# Fitting a nanobody to an Acidobacteriota aspartyl protease

The site on this aspartyl protease from an Acidobacteriota bacterium poses a mixed chemical problem. Greasy side chains lie among charges and exposed backbone, so a binder has to cover the former without leaving the latter short of polar partners. Every structure and binding effect here comes from evaluating computer-built interfaces, not from measurement.

The target, possibly one domain of the protein: MGLFKSKLAVWNPASPARVEELELLVDTGASYSWFLRQRIEALGIRPTGRMQFRTIDGRVLEREVAPVFVRSDGHVGGDTIVVAESGDAEVLGAHTVESLGLAADPVQKKLIPTVGMALTGMIKD

The starting nanobody: QVQLVESGGGLVQAGGSLKVSCAASGRTVSDLVTAWFRQAPGKEREFVSGIYRVGVTHYADSVKGRFTISRDNTKNTVSLQMDSLKPEDTAVYYCAAVRSSYDGYDVDNDFDYWGQGTQVTVSS

Modelled complex:
Amino acid sequence: MGLFKSKLAVWNPASPARVEELELLVDTGASYSWFLRQRIEALGIRPTGRMQFRTIDGRVLEREVAPVFVRSDGHVGGDTIVVAESGDAEVLGAHTVESLGLAADPVQKKLIPTVGMALTGMIKD
Amino acid sequence: QVQLVESGGGLVQAGGSLKVSCAASGRTVSDLVTAWFRQAPGKEREFVSGIYRVGVTHYADSVKGRFTISRDNTKNTVSLQMDSLKPEDTAVYYCAAVRSSYDGYDVDNDFDYWGQGTQVTVSS
């Protein structure tokens, strides 16, 4: 099963009136979500820290992080996300999906409520 | 359980081209972070090129512009096209993969699965 895209509404916790709608690649193999800097700036979100990442070539990469609120299909959550620079992928990662109370279903290629994923796993033969 | 099998190695003259391929089984290559490493006699294994699940690619400085990594989800393979080959490219080339997180770019360099390697020899 490959990756799939999902729609997400994103806004600034400090200024909730402005909402951006995104379509992002879901990759729950990534712990953090990555949103492009342009989107974070458009929402007036200020970065609150930095994180370091080790790339597959062994180099260390540093990126800023920022808080967001998110909504998908009526479910609301919040997370700290990585501010992506030009050349980075935009992805919806595991922490953000979990904050929504959802899980990725790679067979149906969509996000589903966590209870539905647990039941599906239990009855799978 | 992921198994990786390299193929396509051989002897080629300097300036020539060669394509090595890595066939995966047990998991779809689109669910893996895959990389090529190489090891010349008497040297440590070194990173050559890699491709993340989301399709972002990386290259070692020594091969950038000459090598191209690609992924074929239909054949479940990852390939390395090697152009403008030099004698210093002579090595055993290994395919490696990891299932677990790429967190943005956060891979701990501990690849869980390795192929047995394919020899590439570049003659003067």
């Amino acid at each position: 099963m490959g990756l799939f895209k999902s729609k997400l509404a994103v806004w600034n916790p400090a200024s909730p009136a402005r909402v951006e709608e995104l379509e992002l690649l879901v990759d729950t193999g990534a712990s953090y979500s990555w949103f492009l800097r342009q989107r974070i700036e458009a929402l007036g979100i200020r970065p609150t820290g930095r994180m370091q990442f080790r790339t597959i070539d062994g180099r260390v990469l540093e990126r800023e992080v920022a808080p967001v609120f998110v909504r998908s299909d009526g479910h609301v959550g919040g997370d700290t996300i990585v501010v992506a620079e030009s050349g980075d992928a935009e992805v919806l990662g595991a922490h953000t999906v979990e904050s929504l109370g959802l899980a990725a279903d790679p067979v149906q290629k969509k996000l589903i409520p966590t209870v539905g994923m647990a039941l599906t796993g239990m009855i799978k033969d | 359980q992921v198994q990786l099998v390299e193929s396509g190695g051989g002897l080629v003259q300097a300036g020539g081209s060669l394509k090595v391929s890595c066939a995966a089984s047990g998991r779809t290559v689109s669910d893996l972070v895959t990389a090529w490493f190489r090891q010349a006699p008497g040297k440590e294994r070194e990173f050559v090129s890699g491709i993340y699940r989301v399709g972002v690619t990386h290259y070692a400085d020594s091969v950038k512009g000459r090598f191209t990594i690609s992924r074929d989800n239909t054949k479940n393979t990852v390939s390395l096209q090697m152009d403008s080959l030099k004698p210093e490219d002579t090595a055993v080339y290994y395919c490696a993969a990891v299932r677990s997180s790429y967190d943005g770019y956060d891979v701990d360099n501990d690849f869980d699965y390795w192929g047995q390697g394919t020899q590439v020899t570049v003659s003067s």

Numbering runs sequentially along each chain, not by an antibody scheme. Each step makes changes to the baseline, the best nanobody so far, and is compared with it.

## The binder's loops against target I56 and W34

Step 1. What does S30D/Y52H do?

Result: It ranks far worse, with no reliable pose. CDR1's S30 only grazes target M1, whereas CDR2's Y52 packs against target I56 and hydrogen-bonds to its backbone. Histidine may be too short for both jobs, though the added acid could also matter.

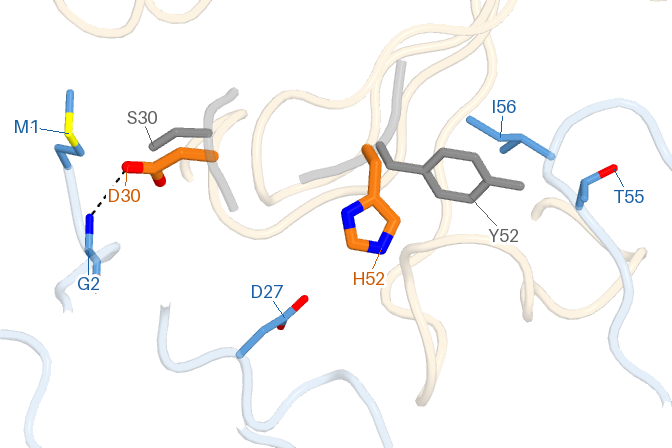
Y52H and S30D near target M1, D27 and I56, with old side chains gray, new ones orange and target residues blue. Only one of the repeated predictions is pictured each time, with dashes for its possible hydrogen bonds; the text counts only contacts that most of the models share.

Step 2. How does G50V/Y105T fare?

Result: The predicted effect is strongly negative, and the placement becomes uncertain. CDR3's Y105 lies against target W34, T55 and L61 and hydrogen-bonds to D88, a span threonine is unlikely to cover. Valine also adds bulk in CDR2, beside target I56.

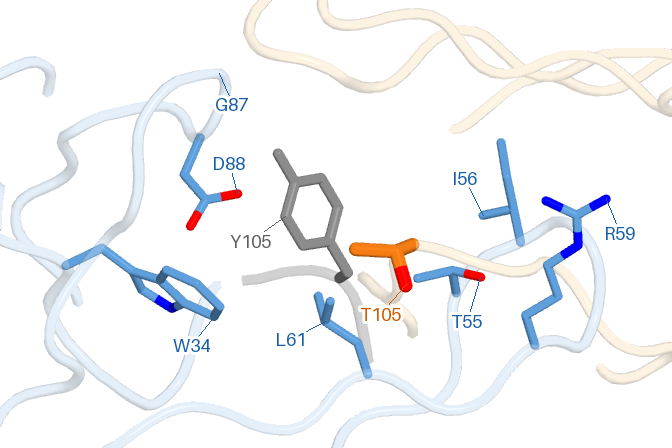
Y105T, overlaid on the earlier pose, with target W34, T55, L61 and D88.

Step 3. What about G50T/G104H?

Result: This pair is predicted to impair binding severely, leaving no dependable pose. The binder's glycines only brush the target, G50 at I56 and G104 at W34. Crowding at 50 is possible, but neither change is isolated.

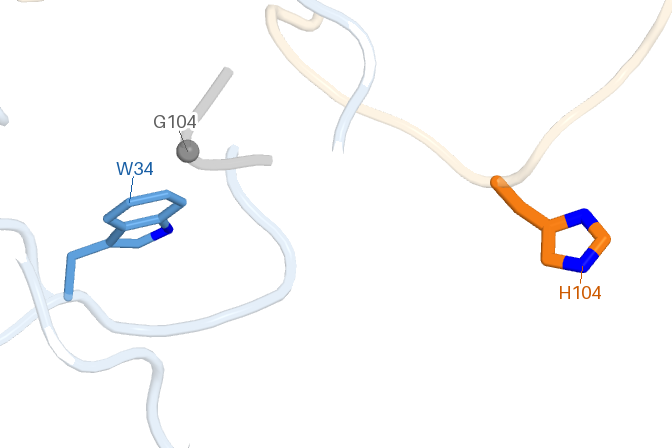
G104H, overlaid on the earlier pose, beside target W34.

## The flanks near target D27 and R54

Step 4. What follows from Y102H/D108N in CDR3?

Result: The design ranks worse. Y102 pairs its backbone with target G29 and A30, while histidine holds no lasting contact. N108 newly touches target R54, but binder Y105 loses target L61 and D88, suggesting that the loop settles differently.

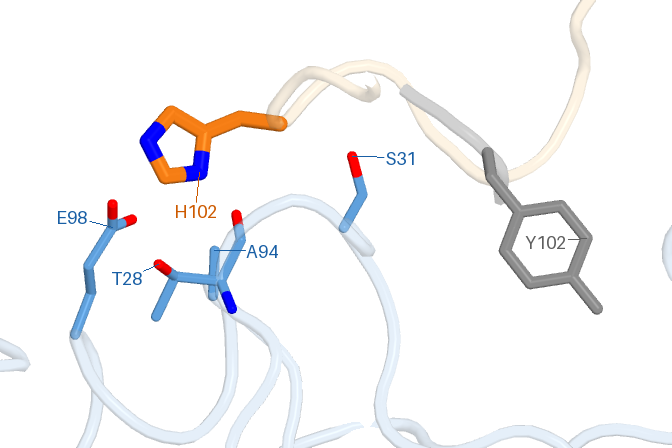
Y102H, with the old binder overlaid on the new pose, near target T28 and S31.

Step 5. How does V54I/Y105D compare?

Result: It is predicted to be damaging, and the pose is unresolved. CDR2's V54 nestles against target L25, D27 and A89, where isoleucine needs more room. Aspartate at 105 removes the ring and probably faces repulsion from target D88.

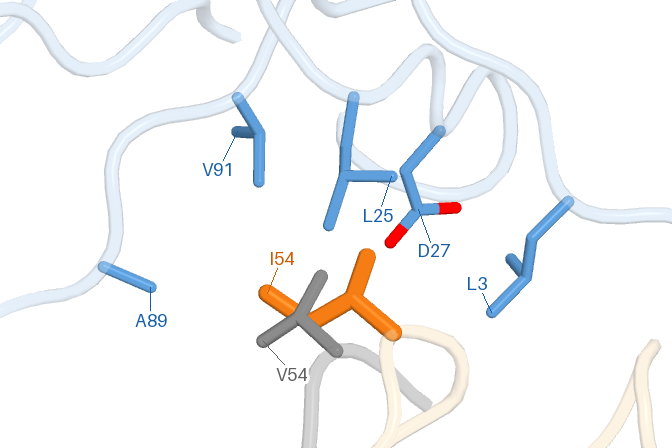
V54I among target L25, D27 and A89.

Step 6. What happens with Y52R/Y102A?

Result: The pair is predicted to be tolerated, ranking about level, and the baseline stays. The pose shifts: R52 hydrogen-bonds to the backbone of target G87 instead of I56. A102 trades the old backbone pairing for a bond to target D27 and packing on A30 and W34. New contacts seem to offset lost ones.

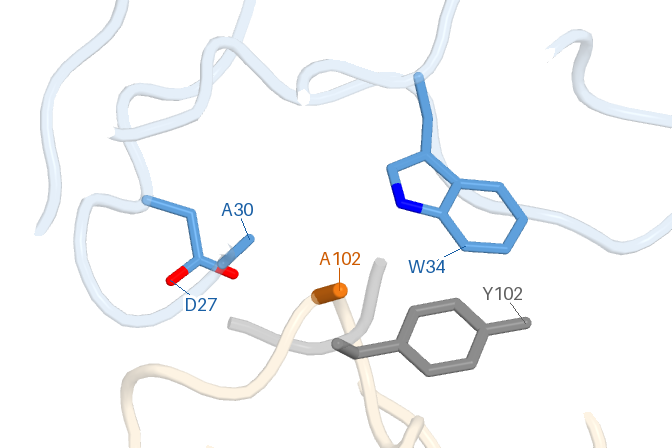
Y102A, with the old binder overlaid on the new pose, near target D27, A30 and W34.

Step 7. Where does Y52N/R53M land?

Result: It ranks far worse and cannot be placed with confidence. Besides losing the tyrosine over target I56, CDR2 gives up R53's salt bridge to target D27. Methionine has similar length but no charge to offer the acid.

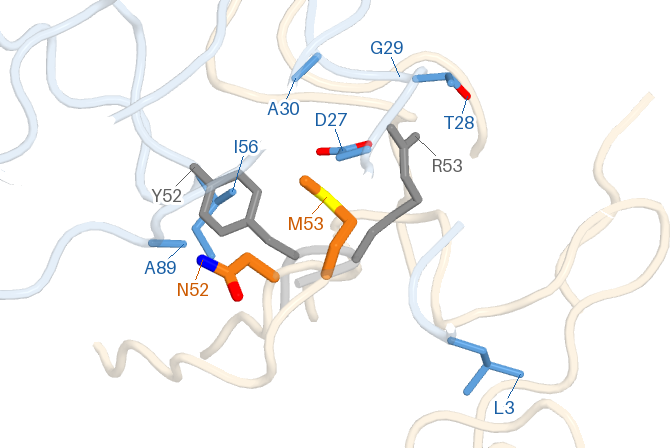
R53M and Y52N near target D27, G29 and I56.

Step 8. And Y52L/V107S?

Result: The predicted effect is negative, with no trustworthy pose. Both original residues pack on target I56, and CDR3's V107 also pairs with the backbone of target R54. Leucine lacks tyrosine's hydroxyl and serine offers little greasy surface, so their grip around I56 probably loosens.

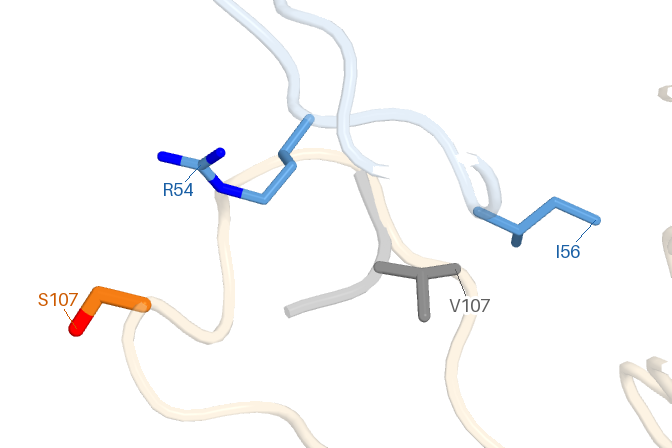
V107S, overlaid on the earlier pose, beside target R54 and I56.

## CDR3 beside target W34 and D88

Step 9. What is the effect of R53H/G104W?

Result: The pair is predicted to improve binding and becomes the baseline. Where glycine hardly reached the target, W104 packs against its W34, D88, A89 and V91. H53 replaces the salt bridge to target D27 with a hydrogen bond. The broad indole, covering a largely nonpolar patch, is the likelier source of the gain.

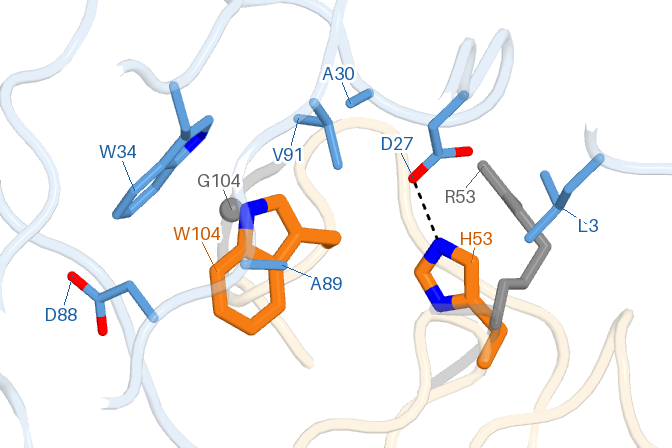
G104W and R53H with target D27, W34, D88, A89 and V91.

Step 10. How does D31N/Y105W perform?

Result: It ranks far worse. W105 keeps tyrosine's contacts with target W34 and F53 but loses T55, L61 and the hydrogen bond to D88. In CDR1, N31 lets go of target M1. Extra aromatic bulk may be a poor trade for a well-placed polar tip.

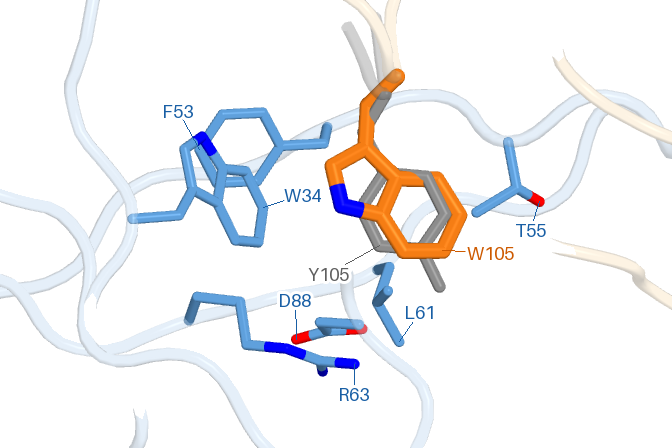
Y105W among target W34, F53, L61 and D88.

Step 11. What does R99E/Y105K bring?

Result: It is predicted to be advantageous, and both changes are carried forward. K105 packs on target W34 and T55, and forms a salt bridge with D88 where tyrosine made a hydrogen bond. That may outweigh its closeness to the target's positive R63. Position 99 in CDR3 makes no steady contact either way, though an indirect effect remains possible.

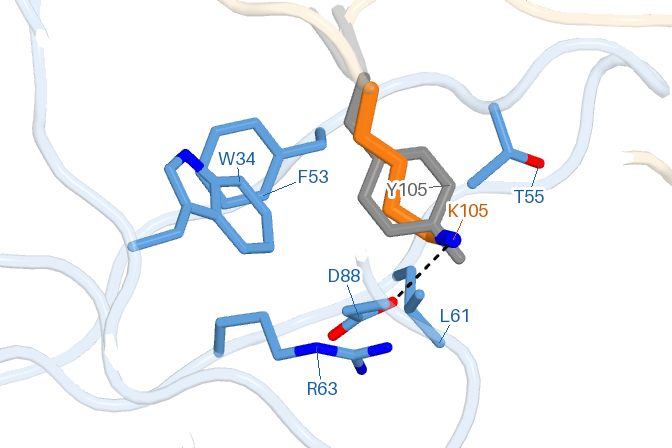
Y105K with target W34, T55, R63 and D88.

Step 12. What if W104G/K105Y restores the original residues?

Result: The design ranks worse. Glycine abandons the patch tryptophan covered and merely skims target A30. Tyrosine packs on target W34 and D88 and bonds to A89's backbone, but the salt bridge is gone. This supports the W104 and K105 pair without dividing the credit.

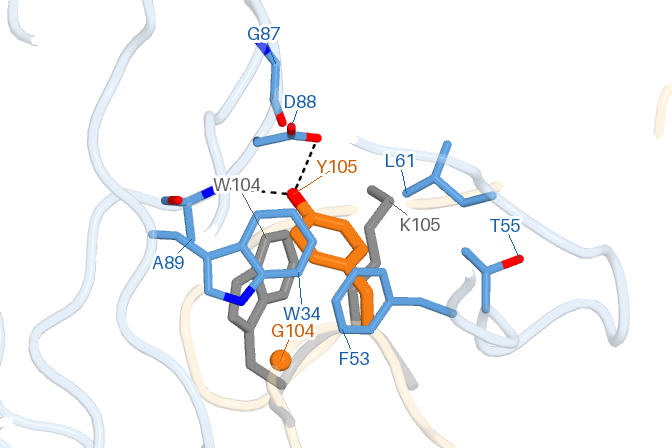
K105Y and W104G near target W34, D88 and A89.

Step 13. How about Y52T/K105Y?

Result: Binding is predicted to be greatly impaired, and no convincing pose emerges. The changes remove lysine's bridge to target D88 and the ring against target I56. Since Y105 sits well in earlier baselines, the short threonine is the stronger suspect.

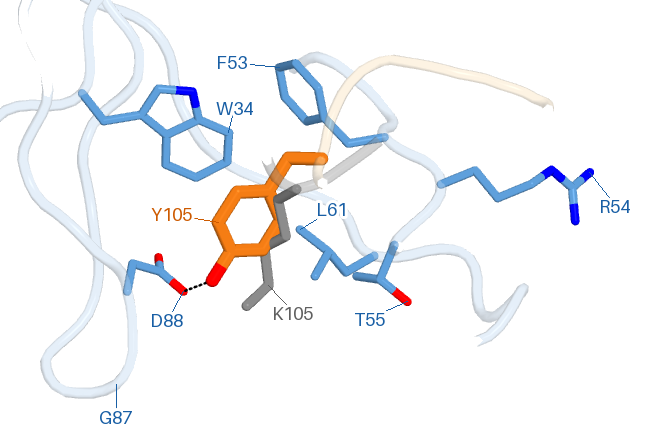
K105Y near target W34, F53 and D88.

## CDR3 along target G29 to W34

Step 14. What comes of D103V/N109Y?

Result: The predicted effect is sharply negative. D103 hydrogen-bonds to the backbone of target Y32 and packs on Y32 and F53, while valine, with no polar group, only skims the area. Y109 gains packing on target I56 but drops asparagine's bond to the backbone of target G58. Those lost polar contacts may explain the fall.

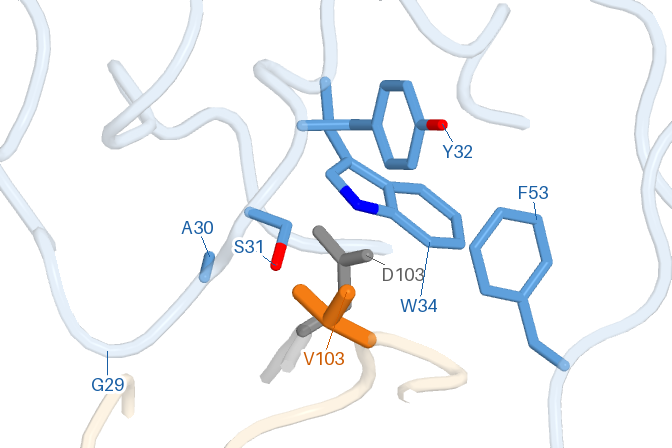
D103V beside target S31, Y32 and F53.

Step 15. How does I51F/D103Y rank?

Result: It ranks far worse, without a settled pose. CDR2's I51 scarcely meets target I56, so phenylalanine might disturb the nanobody itself. Tyrosine may be too bulky for aspartate's place beside target Y32.

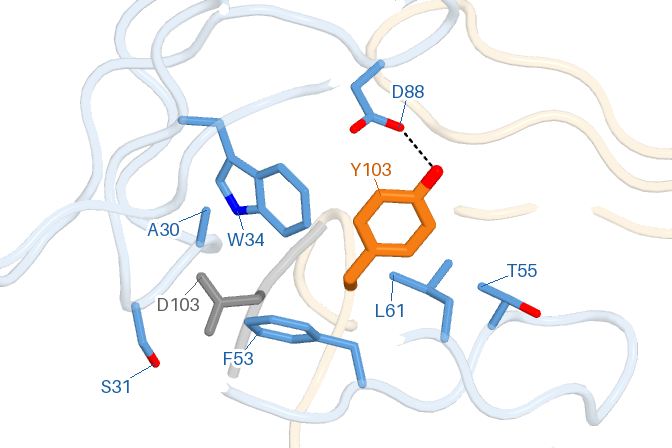
D103Y near target S31, W34 and F53.

Step 16. What does S101E/V107I change?

Result: It is predicted to be highly damaging. Position 101 still only grazes target G29, and I107 keeps valine's backbone pairing with target R54 and packing on T55 and I56. The contacts do not explain this outcome.

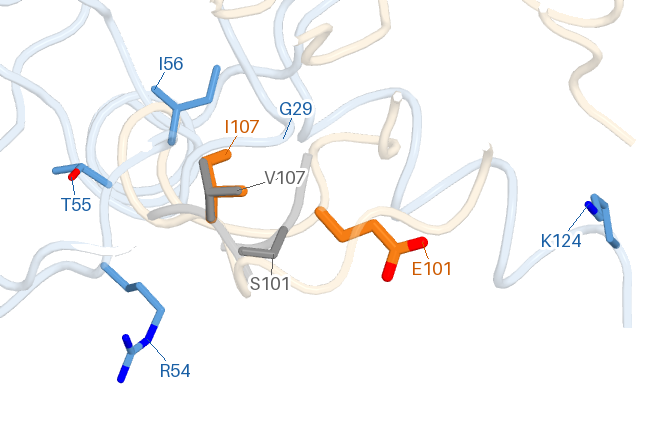
V107I and S101E near target G29, R54, T55 and I56.

Step 17. What is predicted for D103K/K105H?

Result: The pair ranks far worse, and its position on the target is uncertain. Lysine reverses the charge and lengthens the side chain by target Y32. Histidine, shorter and mostly neutral, is unlikely to preserve K105's bridge to target D88.

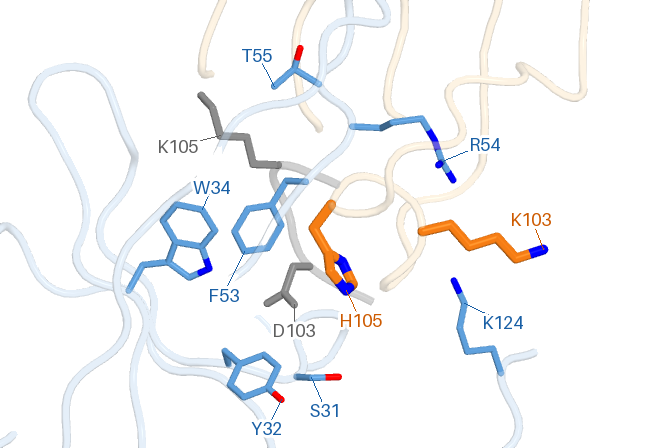
K105H and D103K, overlaid on the earlier pose, near target Y32, W34 and F53.

Step 18. How does H53R/D103N do?

Result: It ranks better and becomes the baseline. R53 restores the salt bridge to target D27 in place of histidine's hydrogen bond, and also bonds to G29's backbone. N103 moves from target Y32 to pack on and hydrogen-bond with W34, while binder S101 gains backbone pairing with target G29. Arginine's charge, the compact neutral amide, or both could be responsible.

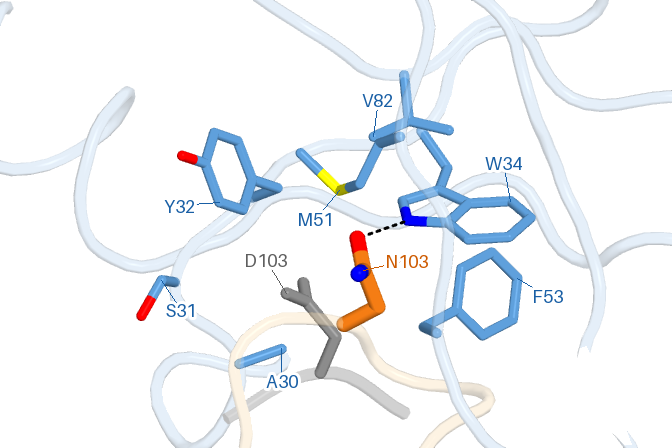
D103N among target S31, Y32, W34 and F53.

## What this target wants

The best design overall comes from step 18. It carries R99E/D103N/G104W/Y105K, ranks far better than the start and has a confidently predicted interface.

Its sequence: QVQLVESGGGLVQAGGSLKVSCAASGRTVSDLVTAWFRQAPGKEREFVSGIYRVGVTHYADSVKGRFTISRDNTKNTVSLQMDSLKPEDTAVYYCAAVESSYNWKDVDNDFDYWGQGTQVTVSS

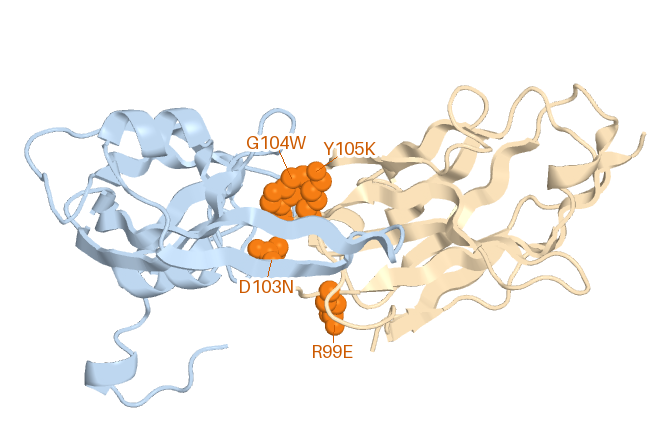
The final complex, with the target pale blue, the binder pale orange and side chains that differ from the start as orange spheres.

The predictions favor a nonpolar cradle for target I56, built from binder V33, A35, F47, Y52, H58 and V107, with Y52 also bonding to its backbone. Next door, binder R53 answers the charge of target D27, and V54 covers target L25.

In CDR3, they favor a small polar residue at 103, a broad aromatic at 104 over target W34, A89 and V91, and a long, positive side chain at 105 that reaches target D88. Backbone pairing holds the flanks: binder S101 and Y102 along target G29, S31 and Y32, and binder V107 against target R54.

The predictions disfavor enlarging G50, shortening Y52, placing valine, tyrosine or lysine at 103, and putting threonine, aspartate, histidine or tryptophan at 105. Because every change came with a partner, these are patterns across steps rather than verdicts on single residues.